# A nanobody on the face of a pentapeptide repeat protein

The surface this nanobody covered was a patchwork of short strands and loops, rich in small polar and charged side chains, on a pentapeptide repeat-containing protein from Actinomycetota.

Target: MTTDVTGRRFAGEDWYARELVGERFVDCELVDVDLTEATITDCAFEGTRFRNVRLNAARLERTRLTGCTFEGSSFFDATLVGCKLTGSELVGCTLLPLTVEGGDWSYVSLRQADLRRLELTEVNLEEADLTEADLTGAAIHSCRMARAVLRGVVMRGASLVGSDLAGIQLAEVDLRGVTIDLAQAALVAESLGATVV

Starting nanobody: EVQLAESGGGLVEPGGSLRLSCAASGRTSSILRMGWGRQAPGKQRELVATISSFGNTNYVDSVKGRFTISRDNAKNTVYLQMNSLKPEDTAVYYCNALYLTSSGDREDSWGQGTQVTVSS

Every structure and binding change here came from a prediction model, and none was measured. Each mutant was built on the baseline, the best design up to that point. Numbering runs sequentially along each chain, without an antibody scheme, and mutations always refer to the binder.

## CDR3 and its neighbours

For S103W with R106Y, the computed result was weaker binding. In CDR3, Ser103 had only grazed the target's Arg64, while Arg106 had formed a salt bridge to target Asp104 and a hydrogen bond to target Ser106. Tyrosine cannot supply that charge, though the mutant's placement was too uncertain to reveal its contacts.

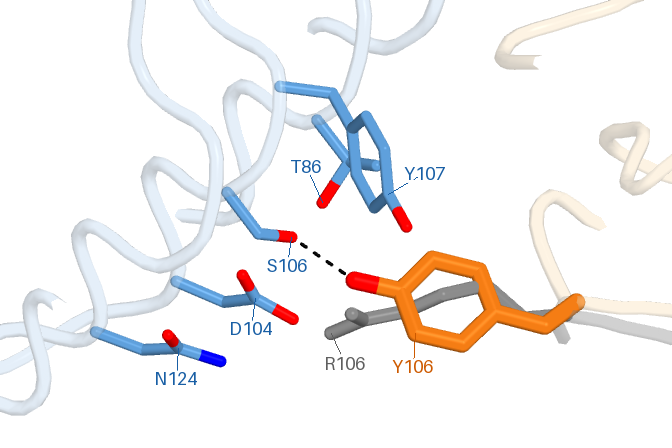
R106Y near target Asp104, Ser106 and Tyr107, with the old side chain gray, the new one orange and target residues blue. Each close-up shows one of several predicted models, with close polar atoms joined by dashes; the text goes by what most predictions agree on, which may be fewer bonds.

Here's the deal with L32F plus R33P: it was predicted to bind far worse. In CDR1, Leu32 had rested against target Thr86 and Tyr107, and Arg33 had brushed Tyr107 and Glu127. No reliable pose emerged, perhaps because of the ring's bulk or proline's constraint on the backbone.

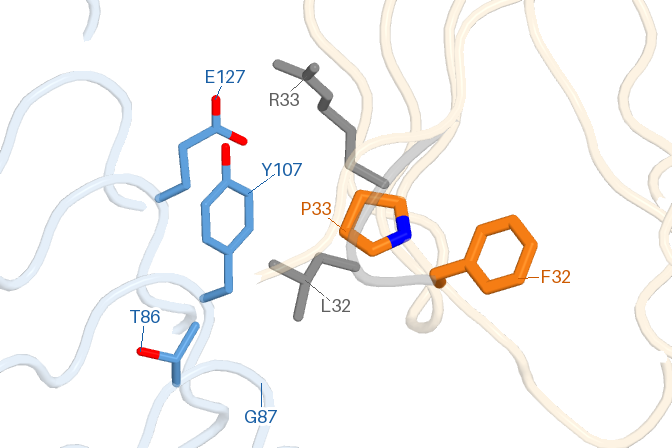
L32F and R33P, overlaid on the earlier pose, near target Thr86, Tyr107 and Glu127.

With N58H and L100I built in, the target gained a tighter predicted partner. In CDR2, Asn58 had made no lasting contact, whereas histidine lay against target Arg147. Ile100 kept leucine's contacts with target Thr66 and Thr86. The new contact may have helped, even as the binder's Arg106 lost its salt bridge. Both mutations entered the baseline.

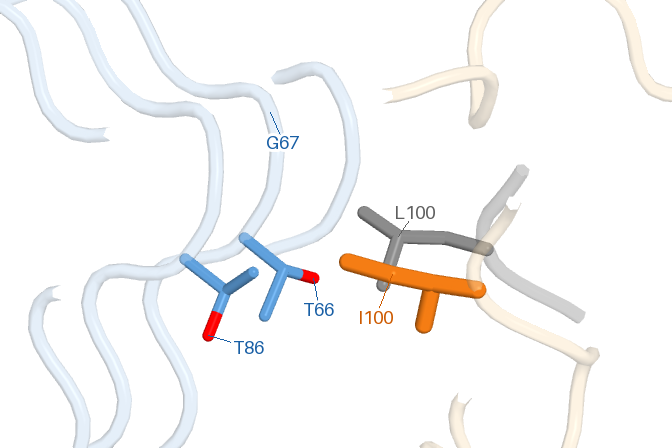
L100I beside target Thr66 and Thr86.

Basically, H58D with R106L pushed predicted binding sharply downward. Aspartate lost histidine's contact with target Arg147, despite its complementary charge. Leu106 traded the hydrogen bond to target Ser106 for packing against Thr86 and Tyr107. A new salt bridge from binder Arg33 to target Glu127 evidently did not compensate.

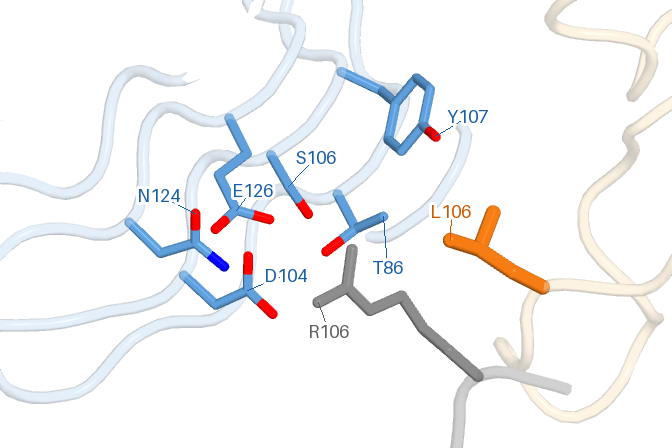
R106L among target Thr86, Asp104, Ser106 and Tyr107.

## Around the target's Tyr107

The check on F54N with L98T flagged predicted affinity as down. Phe54, in CDR2, had covered target Glu89 and Ser109, its backbone hydrogen bonding to Arg111. Asparagine replaced all this with a hydrogen bond to target Asp129, while Thr98 in CDR3 scarcely reached Tyr107, which leucine had pressed against. Lost nonpolar packing was a plausible cost.

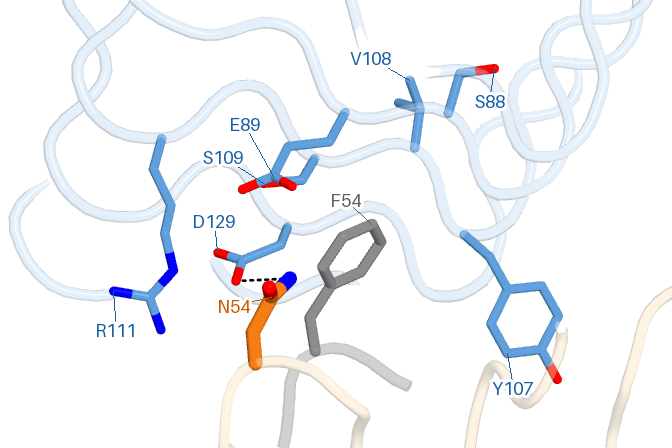
F54N near target Glu89, Ser109, Arg111 and Asp129.

Computed binding for L32Y with G104A was much weaker, and the binder could not be placed with confidence. Leu32's site against target Thr86 and Tyr107 may have been too tight for a ring. Binder Gly104 had made a backbone hydrogen bond to target Lys84, whose fate was unclear.

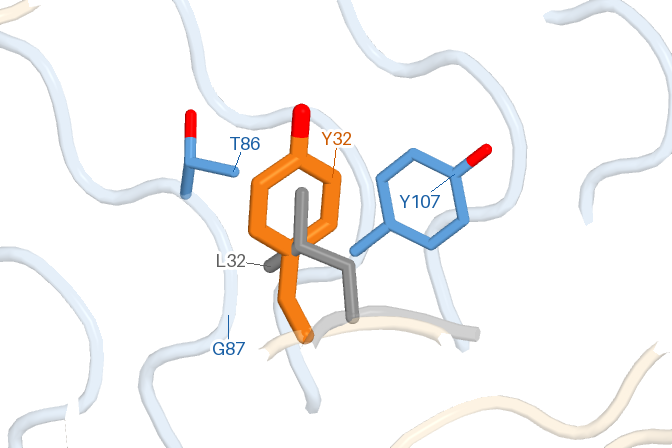
L32Y beside target Thr86, Gly87 and Tyr107.

The story with R33Y plus F54L was far worse predicted binding. The baseline's Arg33 had leaned on target Tyr107, and leucine offered less flat surface than Phe54 had laid over target Glu89 and Ser109. Without a dependable pose, neither mutation could be singled out.

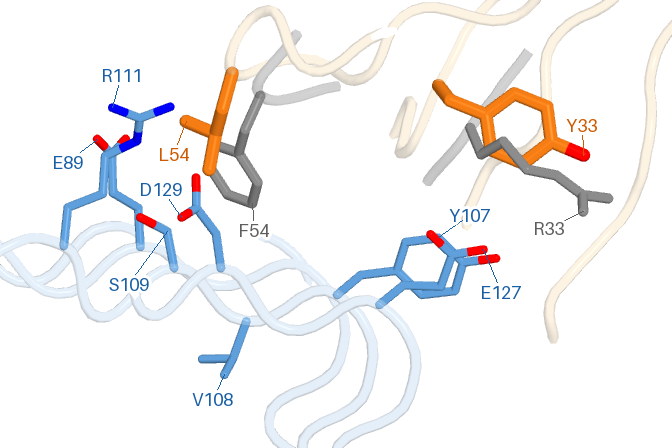
R33Y and F54L near target Glu89, Tyr107, Ser109 and Glu127.

Introducing R33L and H58Y made a much looser partner in the model. Leu33 no longer held against target Tyr107, nor Tyr58 against Arg147, so greasier or larger side chains did not mean better packing. Binder Arg27 gained a salt bridge to target Glu46, apparently to little benefit.

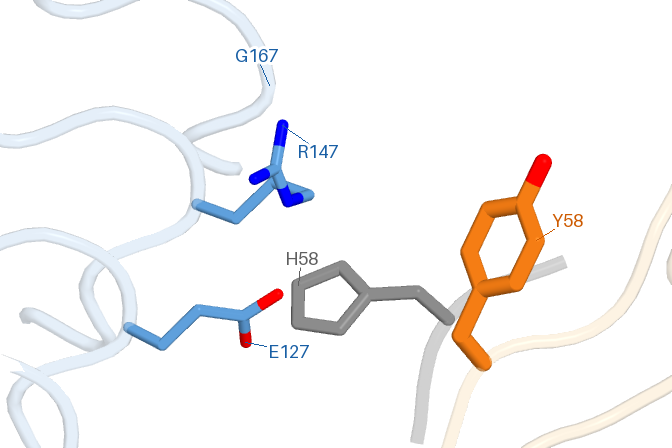
H58Y near target Glu127, Arg147 and Gly167.

## CDR2 and the loop around Ser109

F54Y with S103N moved predicted binding downward. Tyr54 still covered target Glu89 and Ser109 and added hydrogen bonds to the backbone of Gly87 and Ser88, though the backbone bond to Arg111 disappeared. Asn103, like serine, only skimmed the target. The contacts did not clearly explain the decline.

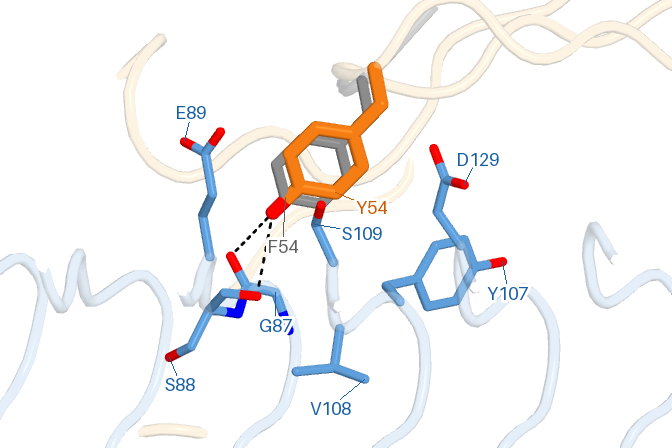
F54Y among target Gly87, Ser88, Glu89 and Ser109.

R33I with N56K came back with predicted affinity far down and no trustworthy pose. Arg33 had lain along target Tyr107, while Asn56 in CDR2 had hydrogen bonded to target Asp129 and touched Val149. Lysine might suit an aspartate, but it is long, and the target's positive Arg111 and Arg147 were nearby.

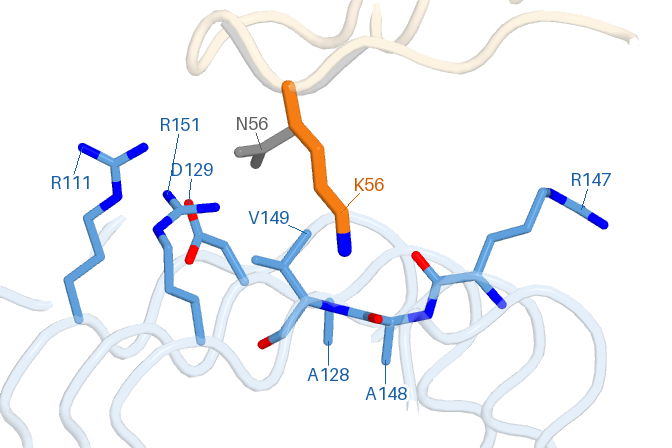
N56K, overlaid on the earlier pose, near target Arg111, Asp129, Arg147 and Val149.

The computation for F54W with G104D gave tighter binding. Tryptophan kept phenylalanine's contacts, spread onto target Gly87, Ser88 and Asp129, and hydrogen bonded to Tyr107's backbone, something its ring NH allows. The binder's new Asp104 formed salt bridges with target Arg64 and Lys84, where glycine had offered only backbone. Binder Arg106 also regained its bridge to the target's own Asp104. Either mutation could have driven the gain, and both joined the baseline.

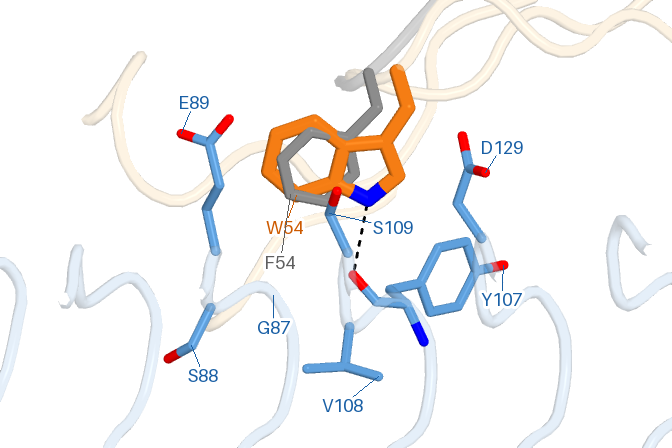
F54W among target Gly87, Ser88, Glu89, Tyr107, Ser109 and Asp129.

As for S53I plus R106K, it was predicted to bind better. Ser53 in CDR2 had lacked a stable contact, but isoleucine settled against target Gly87, where the absence of a side chain presumably left room. Lys106 preserved arginine's salt bridge to target Asp104 and hydrogen bond to Ser106. This pair was carried forward too.

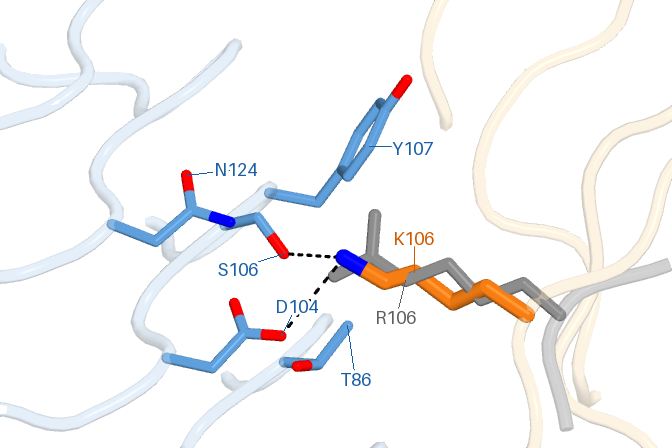
R106K beside target Asp104 and Ser106.

## The charged patch and the aromatic site

With S102Q and D104Q installed, the target had an essentially unchanged predicted partner. Gln102 lost serine's faint touch on target Arg24. Gln104 gave up aspartate's salt bridges but hydrogen bonded to target Glu46 and Thr66, still contacting Arg64 and the side of the patch at Lys84. Neutral polar contacts could apparently stand in for charge here. The baseline stayed as it was.

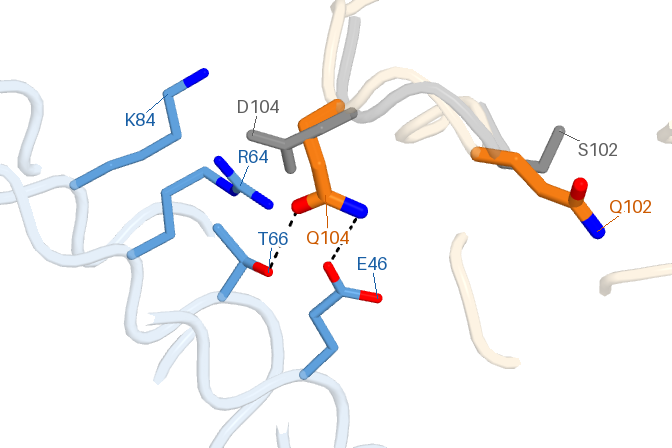
S102Q and D104Q near target Glu46, Arg64, Thr66 and Lys84.

L32Y with N56Y sent predicted binding steeply downward, leaving the pose unresolved. Large rings replaced Leu32, beside target Thr86 and Tyr107, and Asn56, beside Asp129 and Val149. Crowding at either site was a reasonable guess, consistent with the earlier enlargements at both.

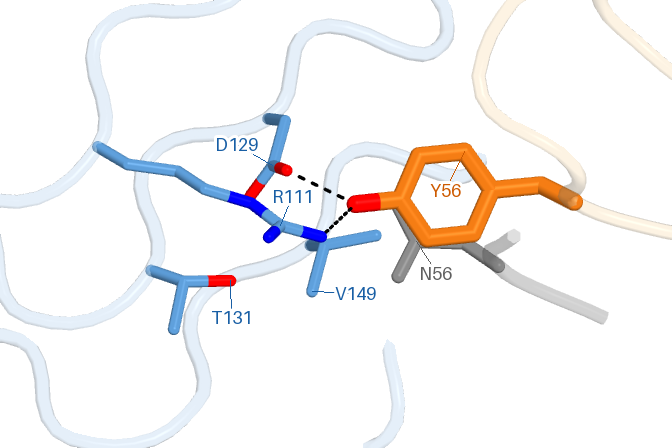
N56Y near target Arg111, Asp129 and Val149.

The readout for W54F with H58L showed lower predicted affinity. Phenylalanine still covered target Glu89 and Ser109, but lost tryptophan's reach to Ser88 and Asp129 and its hydrogen bond to Tyr107's backbone. Leu58 touched target Arg147 as histidine had, so the smaller ring looked the likelier cause.

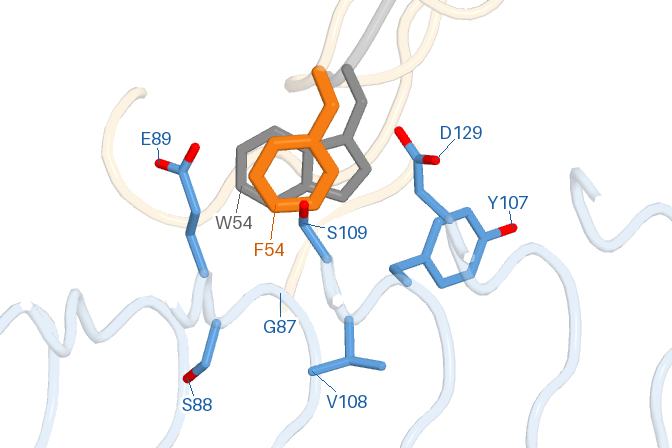
W54F among target Ser88, Glu89, Tyr107, Ser109 and Asp129.

For W54R with D104Q, computed binding was far weaker. Arg54 hydrogen bonded to the backbone of target Gly87, Ser88 and Tyr107, but retained tryptophan's packing only at Ser109. Binder Ile53 lost target Gly87, and Asn56 lost its bond to Asp129. Gln104 repeated the contacts it had made in the roughly neutral mutant, which pointed to W54R as the problem.

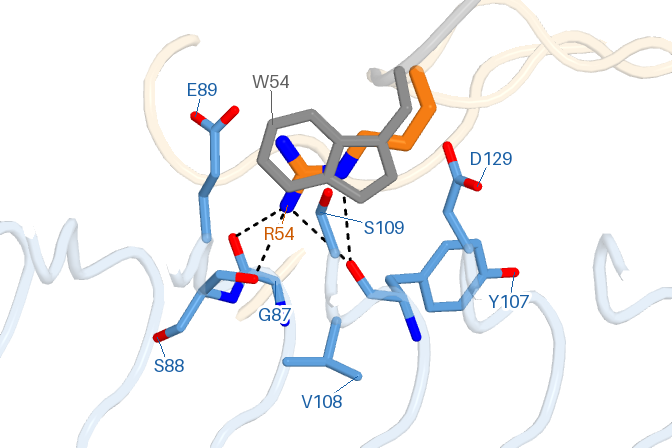
W54R among target Gly87, Ser88, Tyr107 and Ser109.

The verdict on I100Q plus K106Y was worse predicted binding. Gln100 met target Thr66 and Thr86 as isoleucine had, but with a more polar side chain. Tyr106 lay against target Lys84 and Thr86 and hydrogen bonded to Thr86, Asp104 and Ser106, yet gave up lysine's salt bridge. Lost charge or lost hydrophobicity may have outweighed the extra contacts.

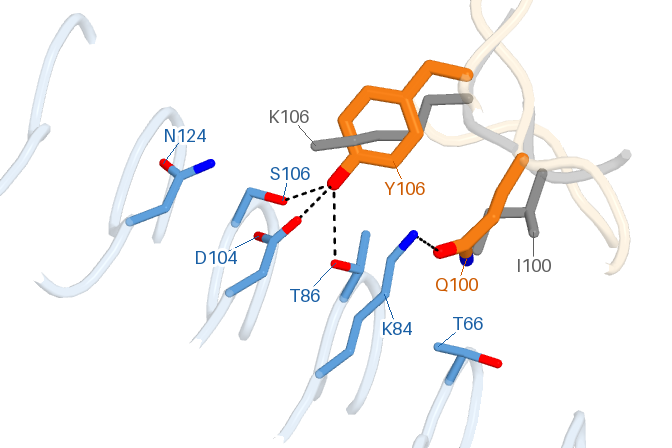
I100Q and K106Y near target Thr66, Lys84, Thr86, Asp104 and Ser106.

## The whole interface

The best design carried S53I, F54W, N58H, L100I, G104D and R106K. It was predicted to bind far better than the start, with a confidently modelled interface.

Final nanobody: EVQLAESGGGLVEPGGSLRLSCAASGRTSSILRMGWGRQAPGKQRELVATISIWGNTHYVDSVKGRFTISRDNAKNTVYLQMNSLKPEDTAVYYCNALYITSSDDKEDSWGQGTQVTVSS

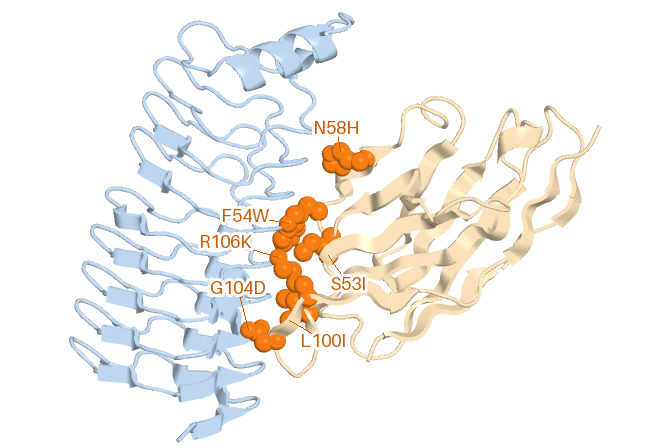
The final complex, with the target pale blue, the binder pale orange and the side chains that differ from the start as orange spheres.

Mutations came in pairs, so single-position preferences remain inferences. In CDR2, the predictions favored tryptophan at 54, combining broad coverage around target Glu89 and Ser109 with a backbone hydrogen bond. Around it, they favored isoleucine at 53 against target Gly87, compact asparagine at 56 for Asp129, and histidine at 58 against Arg147.

Over target Thr66, Thr86 and Tyr107, they favored aliphatic side chains at binder positions 32, 98 and 100, with Arg33 retained. Binder position 104 suited aspartate or glutamine facing target Arg64 and Lys84, while 106 suited a positive side chain facing target Asp104.

The changes to avoid, by these predictions, were rings at 32, bulkier residues at 56, replacing Arg33 or Trp54, and removing the charge at 106. Extra hydrogen bonds alone did not ensure better predicted binding.